# Mutating a minibinder against endoribonuclease YbeY

The target was YbeY, an endoribonuclease from Eubacteriales. The site spanned several strands and the neighboring helices and loops, where acidic side chains lay beside exposed hydrophobic ones.

Target sequence: MSVFIEKVVDDVLDFDYEKIIHKVIKESLEVEEIRQPVEVSVVLTNNDEIQCLNKDYRGKDMPTDVLSFPIMDSGEIGDIKTIEEHLSADINGQVQELLLGDIVISIDKLKEQAHTYGHSIERELGFLVAHSMLHLFGYDHMEKEEEDAMQLKQNIIMEKVGLYR

Starting 85-residue minibinder: GDAETFARIVEVLERMAEDGDPRVDRALRTVKQRLSLGLSGEPIVRYIVFFLRRYKEDTPDRRELLALAKELVENNDWDISLDVN

Modelled complex:
Amino acid sequence: MSVFIEKVVDDVLDFDYEKIIHKVIKESLEVEEIRQPVEVSVVLTNNDEIQCLNKDYRGKDMPTDVLSFPIMDSGEIGDIKTIEEHLSADINGQVQELLLGDIVISIDKLKEQAHTYGHSIERELGFLVAHSMLHLFGYDHMEKEEEDAMQLKQNIIMEKVGLYR
Amino acid sequence: GDAETFARIVEVLERMAEDGDPRVDRALRTVKQRLSLGLSGEPIVRYIVFFLRRYKEDTPDRRELLALAKELVENNDWDISLDVN
């Protein structure tokens, strides 16, 4: 498992956000029983930048709390657990990590939502990362049954990281 | 065709990665993996635009990468904004 974290804004997060992100991603993989090596990118940005991405990707010219860009969203990959059969070995004969996708989080929305919901910024960050990981795994909340499954998995992940209520 | 243009994109990314910038290295590995998986070009170009919005160093290689992405978008009439500044 590799996690690439890029904080592109100067805003201070006065806690070890990298540790939280790593732990949530690790527990998400364990809950979903994903054993193949994966890489995930997490970008911490502001409302202005995420608004541009939201307009380009969703046609919505407004800020949002998180966007995820899964490889699964292409519609051409059916099951993450079977994708290893299609990966090439690297130059050293090692199996490549699956570059699962990217998570983009607005620190502005993160702080606003933590305040509005009455819980810590740490918990809100963990929640957005867990939710995004389920999207990277191919979950979609268009249907009630899938939405319920996502919610259950998110709660399990948050309990395992110690950030639940 | 498009395959030749994507091969050129990989070459440009390989040159850009020589400086050891981890953002470029990740972009190169992502584009190569998505091509090797046989994914359609449109999602790959959307990722290239996403990378360019974050990689803003004004270099000849960045300008060439943007020009190659523009060529693919125009030749395929994809609905992708190329405003990366």
């Amino acid at each position: 498992m590799s996690v690439f974290i890029e904080k592109v804004v100067d805003d201070v997060l006065d806690f070890d956000y990298e540790k939280i992100i790593h732990k949530v991603i690790k527990e998400s993989l364990e809950v979903e029983e994903i054993r193949q090596p994966v890489e995930v990118s997490v970008v911490l940005t502001n409302n202005d930048e995420i608004q541009c991405l939201n307009k380009d990707y969703r046609g919505k010219d407004m800020p949002t709390d998180v966007l995820s860009f899964p490889i699964m969203d292409s519609g051409e990959i059916g099951d993450i657990k079977t994708i290893e059969e299609h990966l090439s070995a690297d130059i050293n004969g090692q199996v490549q990590e699956l570059l699962l996708g990217d998570i983009v989080i607005s620190i502005d929305k993160l702080k606003e939502q933590a305040h509005t919901y009455g819980h810590s910024i740490e918990r809100e960050l963990g929640f957005l990362v867990a939710h995004s990981m389920l999207h990277l795994f191919g979950y979609d909340h268009m249907e009630k049954e899938e939405e319920d499954a996502m919610q259950l998995k998110q709660n399990i992940i948050m309990e395992k990281v110690g950030l639940y209520r | 065709g498009d395959a030749e243009t994507f091969a050129r994109i990989v070459e440009v990314l390989e040159r850009m990665a020589e400086d050891g910038d981890p953002r470029v290295d990740r972009a190169l590995r992502t584009v190569k993996q998505r091509l090797s998986l046989g994914l359609s070009g449109e999602p790959i170009v959307r990722y290239i635009v996403f990378f360019l919005r974050r990689y803003k160093e004004d270099t000849p290689d960045r300008r060439e990468l943007l020009a190659l992405a523009k060529e693919l978008v125009e030749n395929n009439d994809w609905d992708i904004s190329l405003d990366v500044n």

All structures here were computed, and every change in binding reflects a prediction of the variant's interface rather than a measurement.

The binder initially relied mostly on two helices. From helix 2, R26 and R29 formed salt bridges to the target, while Q33 hydrogen bonded to a target loop. From helix 3, F50 sat on a largely hydrophobic patch, with R53 and R54 reaching nearby acids.

## Round 1: F50E

For F50E, predicted binding to the target was about steady. The phenylalanine had rested against target L53, F69, D102 and V104, whereas the glutamate met target L99 in a different binding pose. Because the binder had moved, this said little about whether the original patch could accept a charge. The starting design stayed.

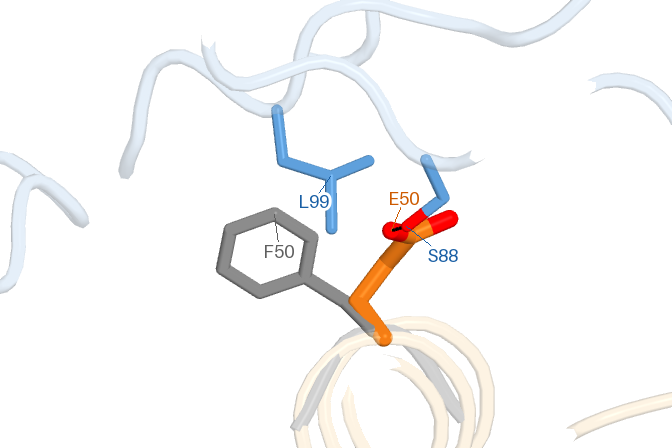
F50E near target S88 and L99, with the old binder laid onto the new pose, the old side chain gray, the new one orange and target residues blue. In every panel, a dashed line is a polar contact in that particular model; the text goes by what most predictions agree on, which may be fewer bonds.

## Round 2: S81N

According to the model, S81N likely diminished binding. This binder loop serine only grazed target D56, while asparagine packed against it and added a hydrogen bond. The extra contact did not explain the loss, and the mutation was dropped.

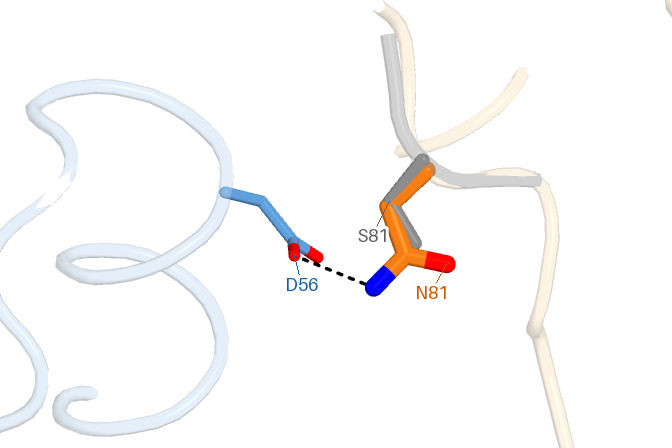
S81N beside target D56.

## Round 3: P43N

The modeled complex suggested that P43N loosened binding relative to the starting design. The helix 3 proline had no consistent target contact, and asparagine only brushed target I71 and E76. Those contacts offered no clear cause, and proline stayed.

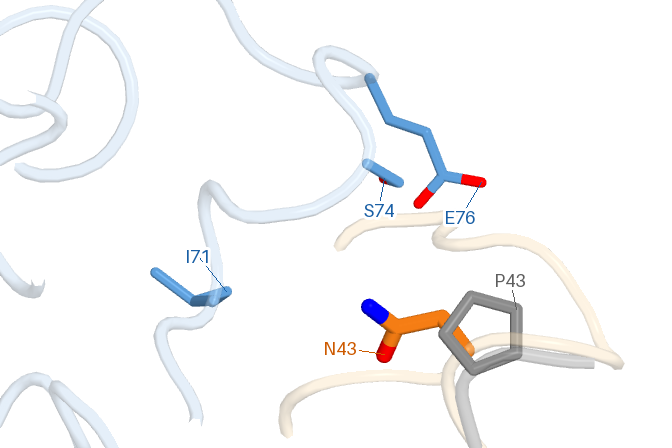
P43N with target I71, S74 and E76.

## Round 4: F50L

The predicted affinity of F50L came out behind the starting design. Leucine kept contact with target L53, F69 and D102 but lost V104, while binder S81 settled against target D56. The smaller side chain probably covered the patch less fully, and it was not kept.

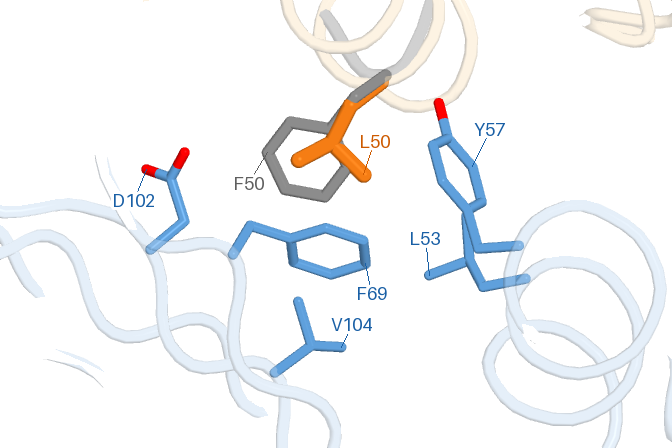
F50L among target L53, Y57, F69, D102 and V104.

## Round 5: R23K

With R23K, computed binding was lower. The helix 2 arginine had lightly touched target E6, but lysine held no lasting contact. The pose shifted, and binder Q33 lost its packing against target L87 and L98. Arginine was retained; since both residues are positive, its reach or guanidinium group may have mattered.

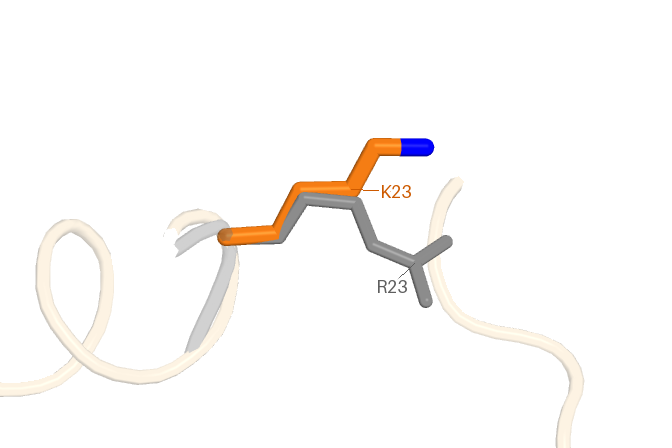
R23K, with the old binder laid onto the new pose and no target residue close enough to draw.

## Round 6: R26Q and R34A

By the model's account, R26Q with R34A likely weakened binding. On helix 2, R26 had formed salt bridges with target E39 and D102, packed against S41 and hydrogen bonded to the G101 backbone, while binder R34 lay against target I71. The variant adopted another pose, with Q26 bonding to target E32 and A34 touching target I156.

Losing the R26 network was a plausible cause, though the two effects could not be separated. Neither mutation was kept.

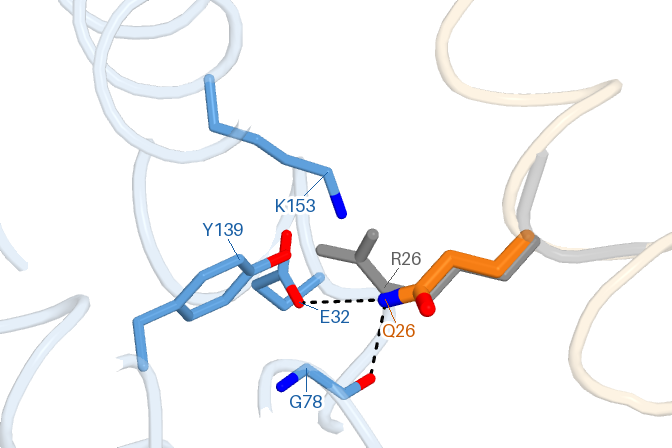
R26Q with target E32, G78, Y139 and K153, the old binder overlaid on the new pose.

## Round 7: R34H and F50W

In the modeled complex, R34H with F50W loosened binding. Binder H34 preserved the packing against target I71 and added a hydrogen bond to its backbone. Binder W50 gained target V43 and a hydrogen bond to D102, but gave up F69. That aromatic contact may have been worth more than the additions, although either mutation could have been responsible. Both were discarded.

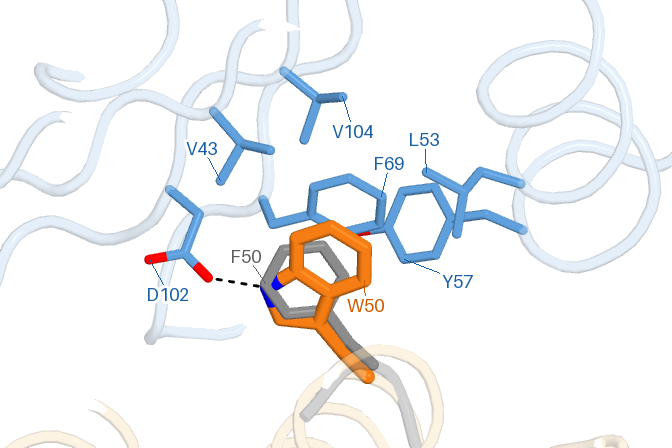
F50W among target V43, L53, Y57, F69, D102 and V104.

## Round 8: S81T

Set against the starting design, S81T came out ahead in predicted affinity. Threonine only skimmed target D56, just as serine had, so the contacts did not account for the gain. Its branched side chain may have steadied the binder loop in a way that serine and asparagine could not. This became the best design so far.

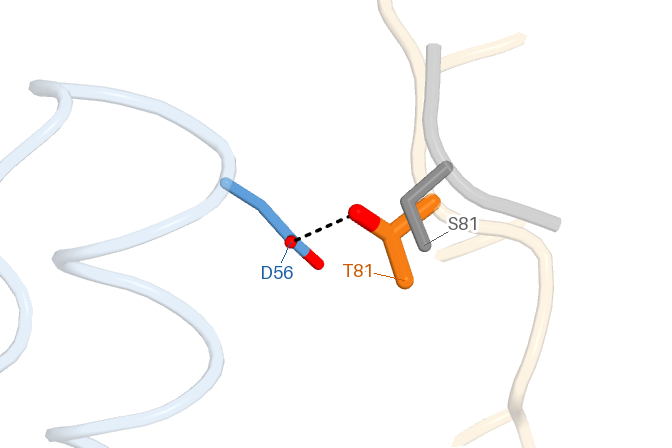
S81T beside target D56.

## Round 9: R46Y and R62K

For R46Y with R62K, expected binding was far lower than for the best design so far. On helix 3, Y46 still leaned on target Y57, but the hydrogen bond from its backbone to that residue disappeared. Binder position 62, on helix 4, had no regular target contact either way.

Helix 2 gained some contacts, but binder R23, L39 and S40 lost interactions with target E6, I77 and E76, respectively. Its location made R46Y the likelier cause, without isolating it. Both were dropped.

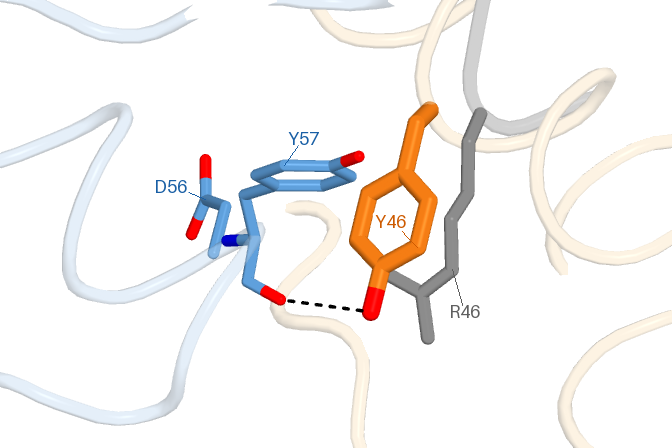
R46Y with target D56 and Y57.

## Round 10: S36Q

The model indicated that S36Q likely enhanced binding. The helix 2 serine had no stable partner on the target, whereas glutamine hydrogen bonded to target Q96. The longer side chain presumably spanned a gap that serine could not, outweighing the lost contact between binder L39 and target I71. S36Q was carried forward with S81T.

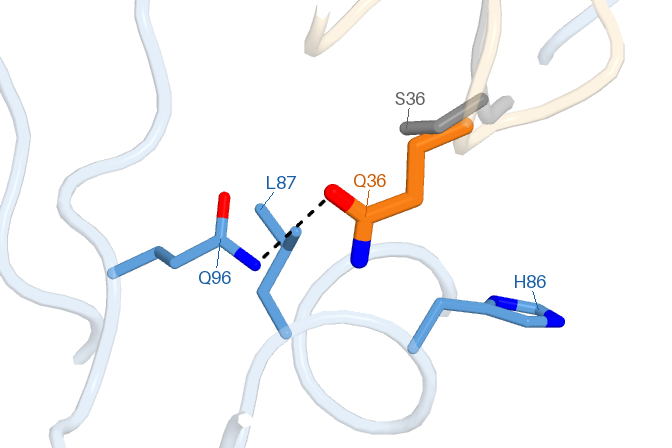
S36Q with target H86, L87 and Q96.

## Round 11: R29E and T81D

The modeled complex suggested that R29E with T81D greatly loosened binding versus the best design so far. Binder R29 had paired with target E39, but glutamate found no steady partner. Binder T81 had by now packed against target D56, whereas aspartate only grazed target Q94 in a changed pose.

Each mutation put an acid where the binder had faced an acid, so repulsion was a reasonable explanation, with the share of each unknown. Neither was kept.

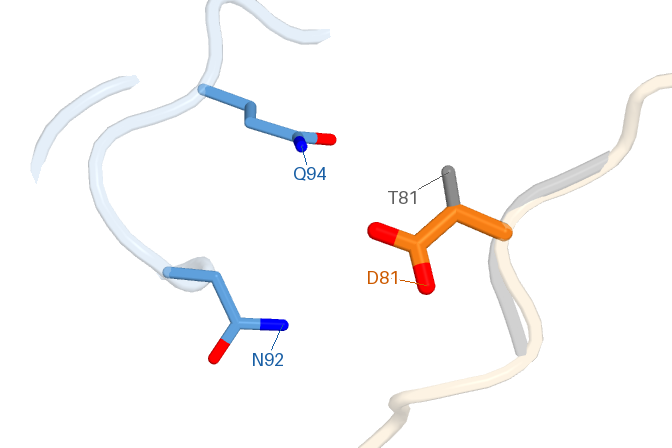
T81D with target N92 and Q94, the old binder overlaid on the new pose.

## Round 12: P43N and R54F

The computed affinity of P43N with R54F came out ahead of the best design so far. Binder position 43 exchanged packing against target S74 for a hydrogen bond to E76. Farther along helix 3, F54 gave up the arginine's salt bridge to target E6, kept V43 and added V8 and L53. Binder R23 now paired with target E6 and touched F4, and binder L39 regained target I71.

Phenylalanine plausibly suited this hydrophobic surface, with R23 taking over the acid. P43N alone had fared worse, which pointed toward R54F, but that was in an earlier background. Both mutations were carried forward.

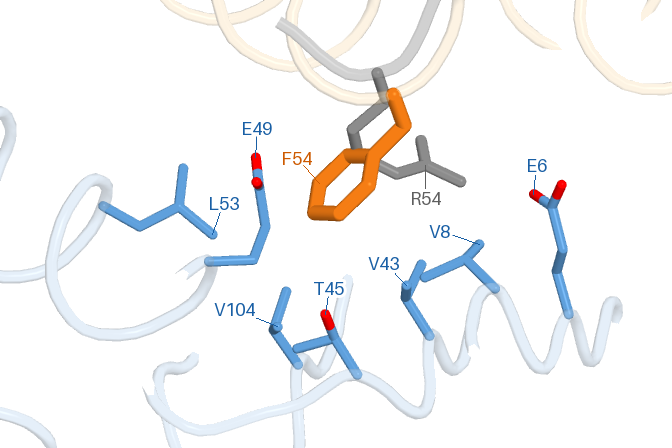
R54F among target E6, V8, V43, T45, E49, L53 and V104.

## Round 13: R53H

For R53H, predicted binding was higher. The helix 3 arginine had packed against target L53 and formed a salt bridge with D56. Histidine kept L53, hydrogen bonded to D56 and added target C52. Binder F54 also reached target V104, while binder R23 left target F4. A compact ring may have fitted the target helix more closely while still satisfying its acid. R53H joined the best design so far.

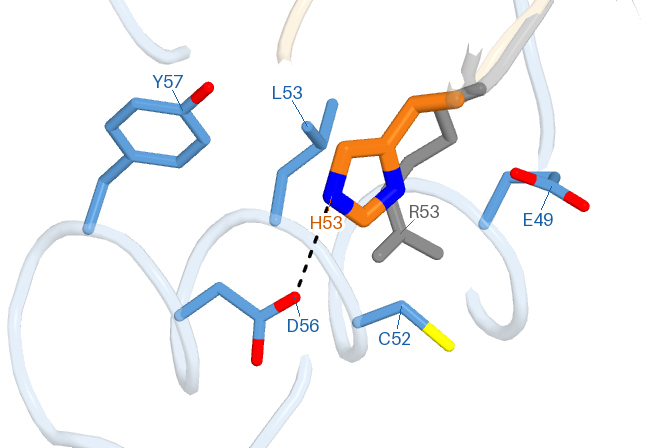
R53H with target E49, C52, L53, D56 and Y57.

## Round 14: L82F

Going by the model, L82F likely reduced binding. Neither side chain at this binder loop position made sustained target contact. However, binder D83 came close to the similarly charged target D56, and binder P22 lost contact with target F4, suggesting an indirect cost. Leucine stayed.

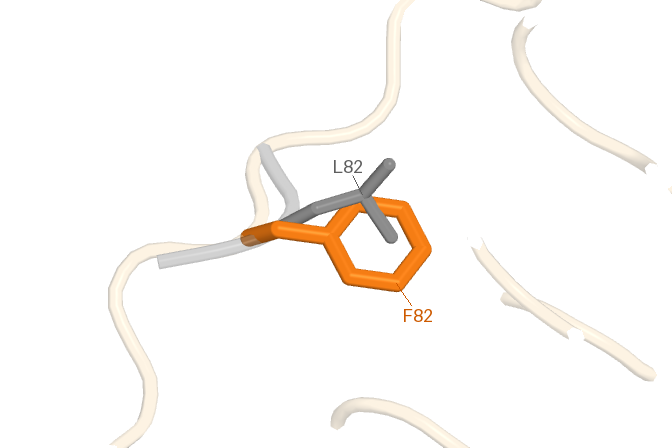
L82F, with no target residue close enough to draw.

## Round 15: F50E

Modeling suggested that F50E loosened binding compared with the best design so far. Glutamate preserved a hydrogen bond from the binder backbone to target Y57 and contacts with F69 and D102, but lost V104. Unlike in round 1, it remained on the original patch, where its charge sat near target D102. Repulsion and poorer hydrophobic coverage probably both contributed, and F50 was retained.

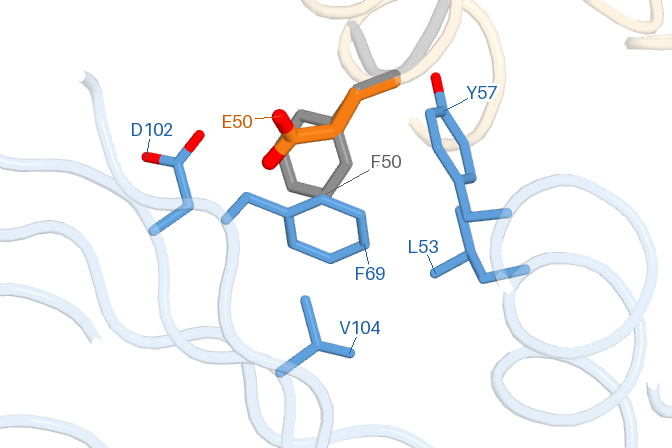
F50E among target L53, Y57, F69, D102 and V104.

## Round 16: R23Q

The predicted affinity of R23Q fell far behind the best design so far. Arginine had packed against target E6 and formed a salt bridge with it, while glutamine made no persistent contact. Binder R46 gained packing against target Y57, but binder Q33 lost its hydrogen bond to target Q96, and binder K56 its salt bridge to target E49. As with lysine, the losses spread beyond the mutation, suggesting that R23 helped seat the binder. Arginine stayed.

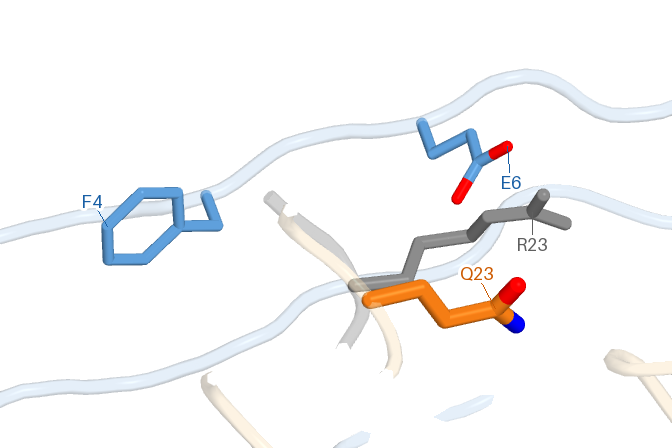
R23Q with target F4 and E6.

## What this target wants from a binder

The best design overall came from round 13 and combined S36Q, P43N, R53H, R54F and S81T. Its predicted binding was far better than that of the starting design, and its interface was modeled with confidence.

Final sequence: GDAETFARIVEVLERMAEDGDPRVDRALRTVKQRLQLGLSGENIVRYIVFFLHFYKEDTPDRRELLALAKELVENNDWDITLDVN

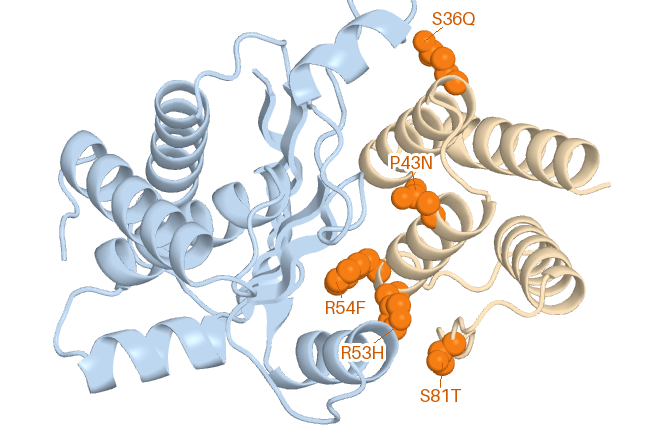
The final complex, with the target pale blue, the binder pale orange and side chains that differ from the start as orange spheres.

On binder helix 2, the predictions favored arginines facing the target's acidic strands: R23 against E6, R26 against E39 and D102, and R29 against E39. The evidence was cleanest for R23, since the other two were changed only in double mutants. Farther along, glutamines at binder positions 33 and 36 supplied hydrogen bonds to target Q96 and nearby backbone, while binder L37 covered target I83, H86 and L87.

On helix 3, the predictions favored phenylalanines at 50 and 54 over the patch formed by target V43, L53, F69 and V104, with histidine at 53 beside target C52 and D56. Binder R46 and F50 held target Y57 through backbone hydrogen bonds, and threonine was preferred at loop position 81.

The predictions argued against placing acids opposite target E39, D56 or D102, shrinking F50 to leucine, or replacing R23, even with lysine. Extra hydrogen bonds alone were an unreliable guide, since several variants gained one and still lost predicted affinity.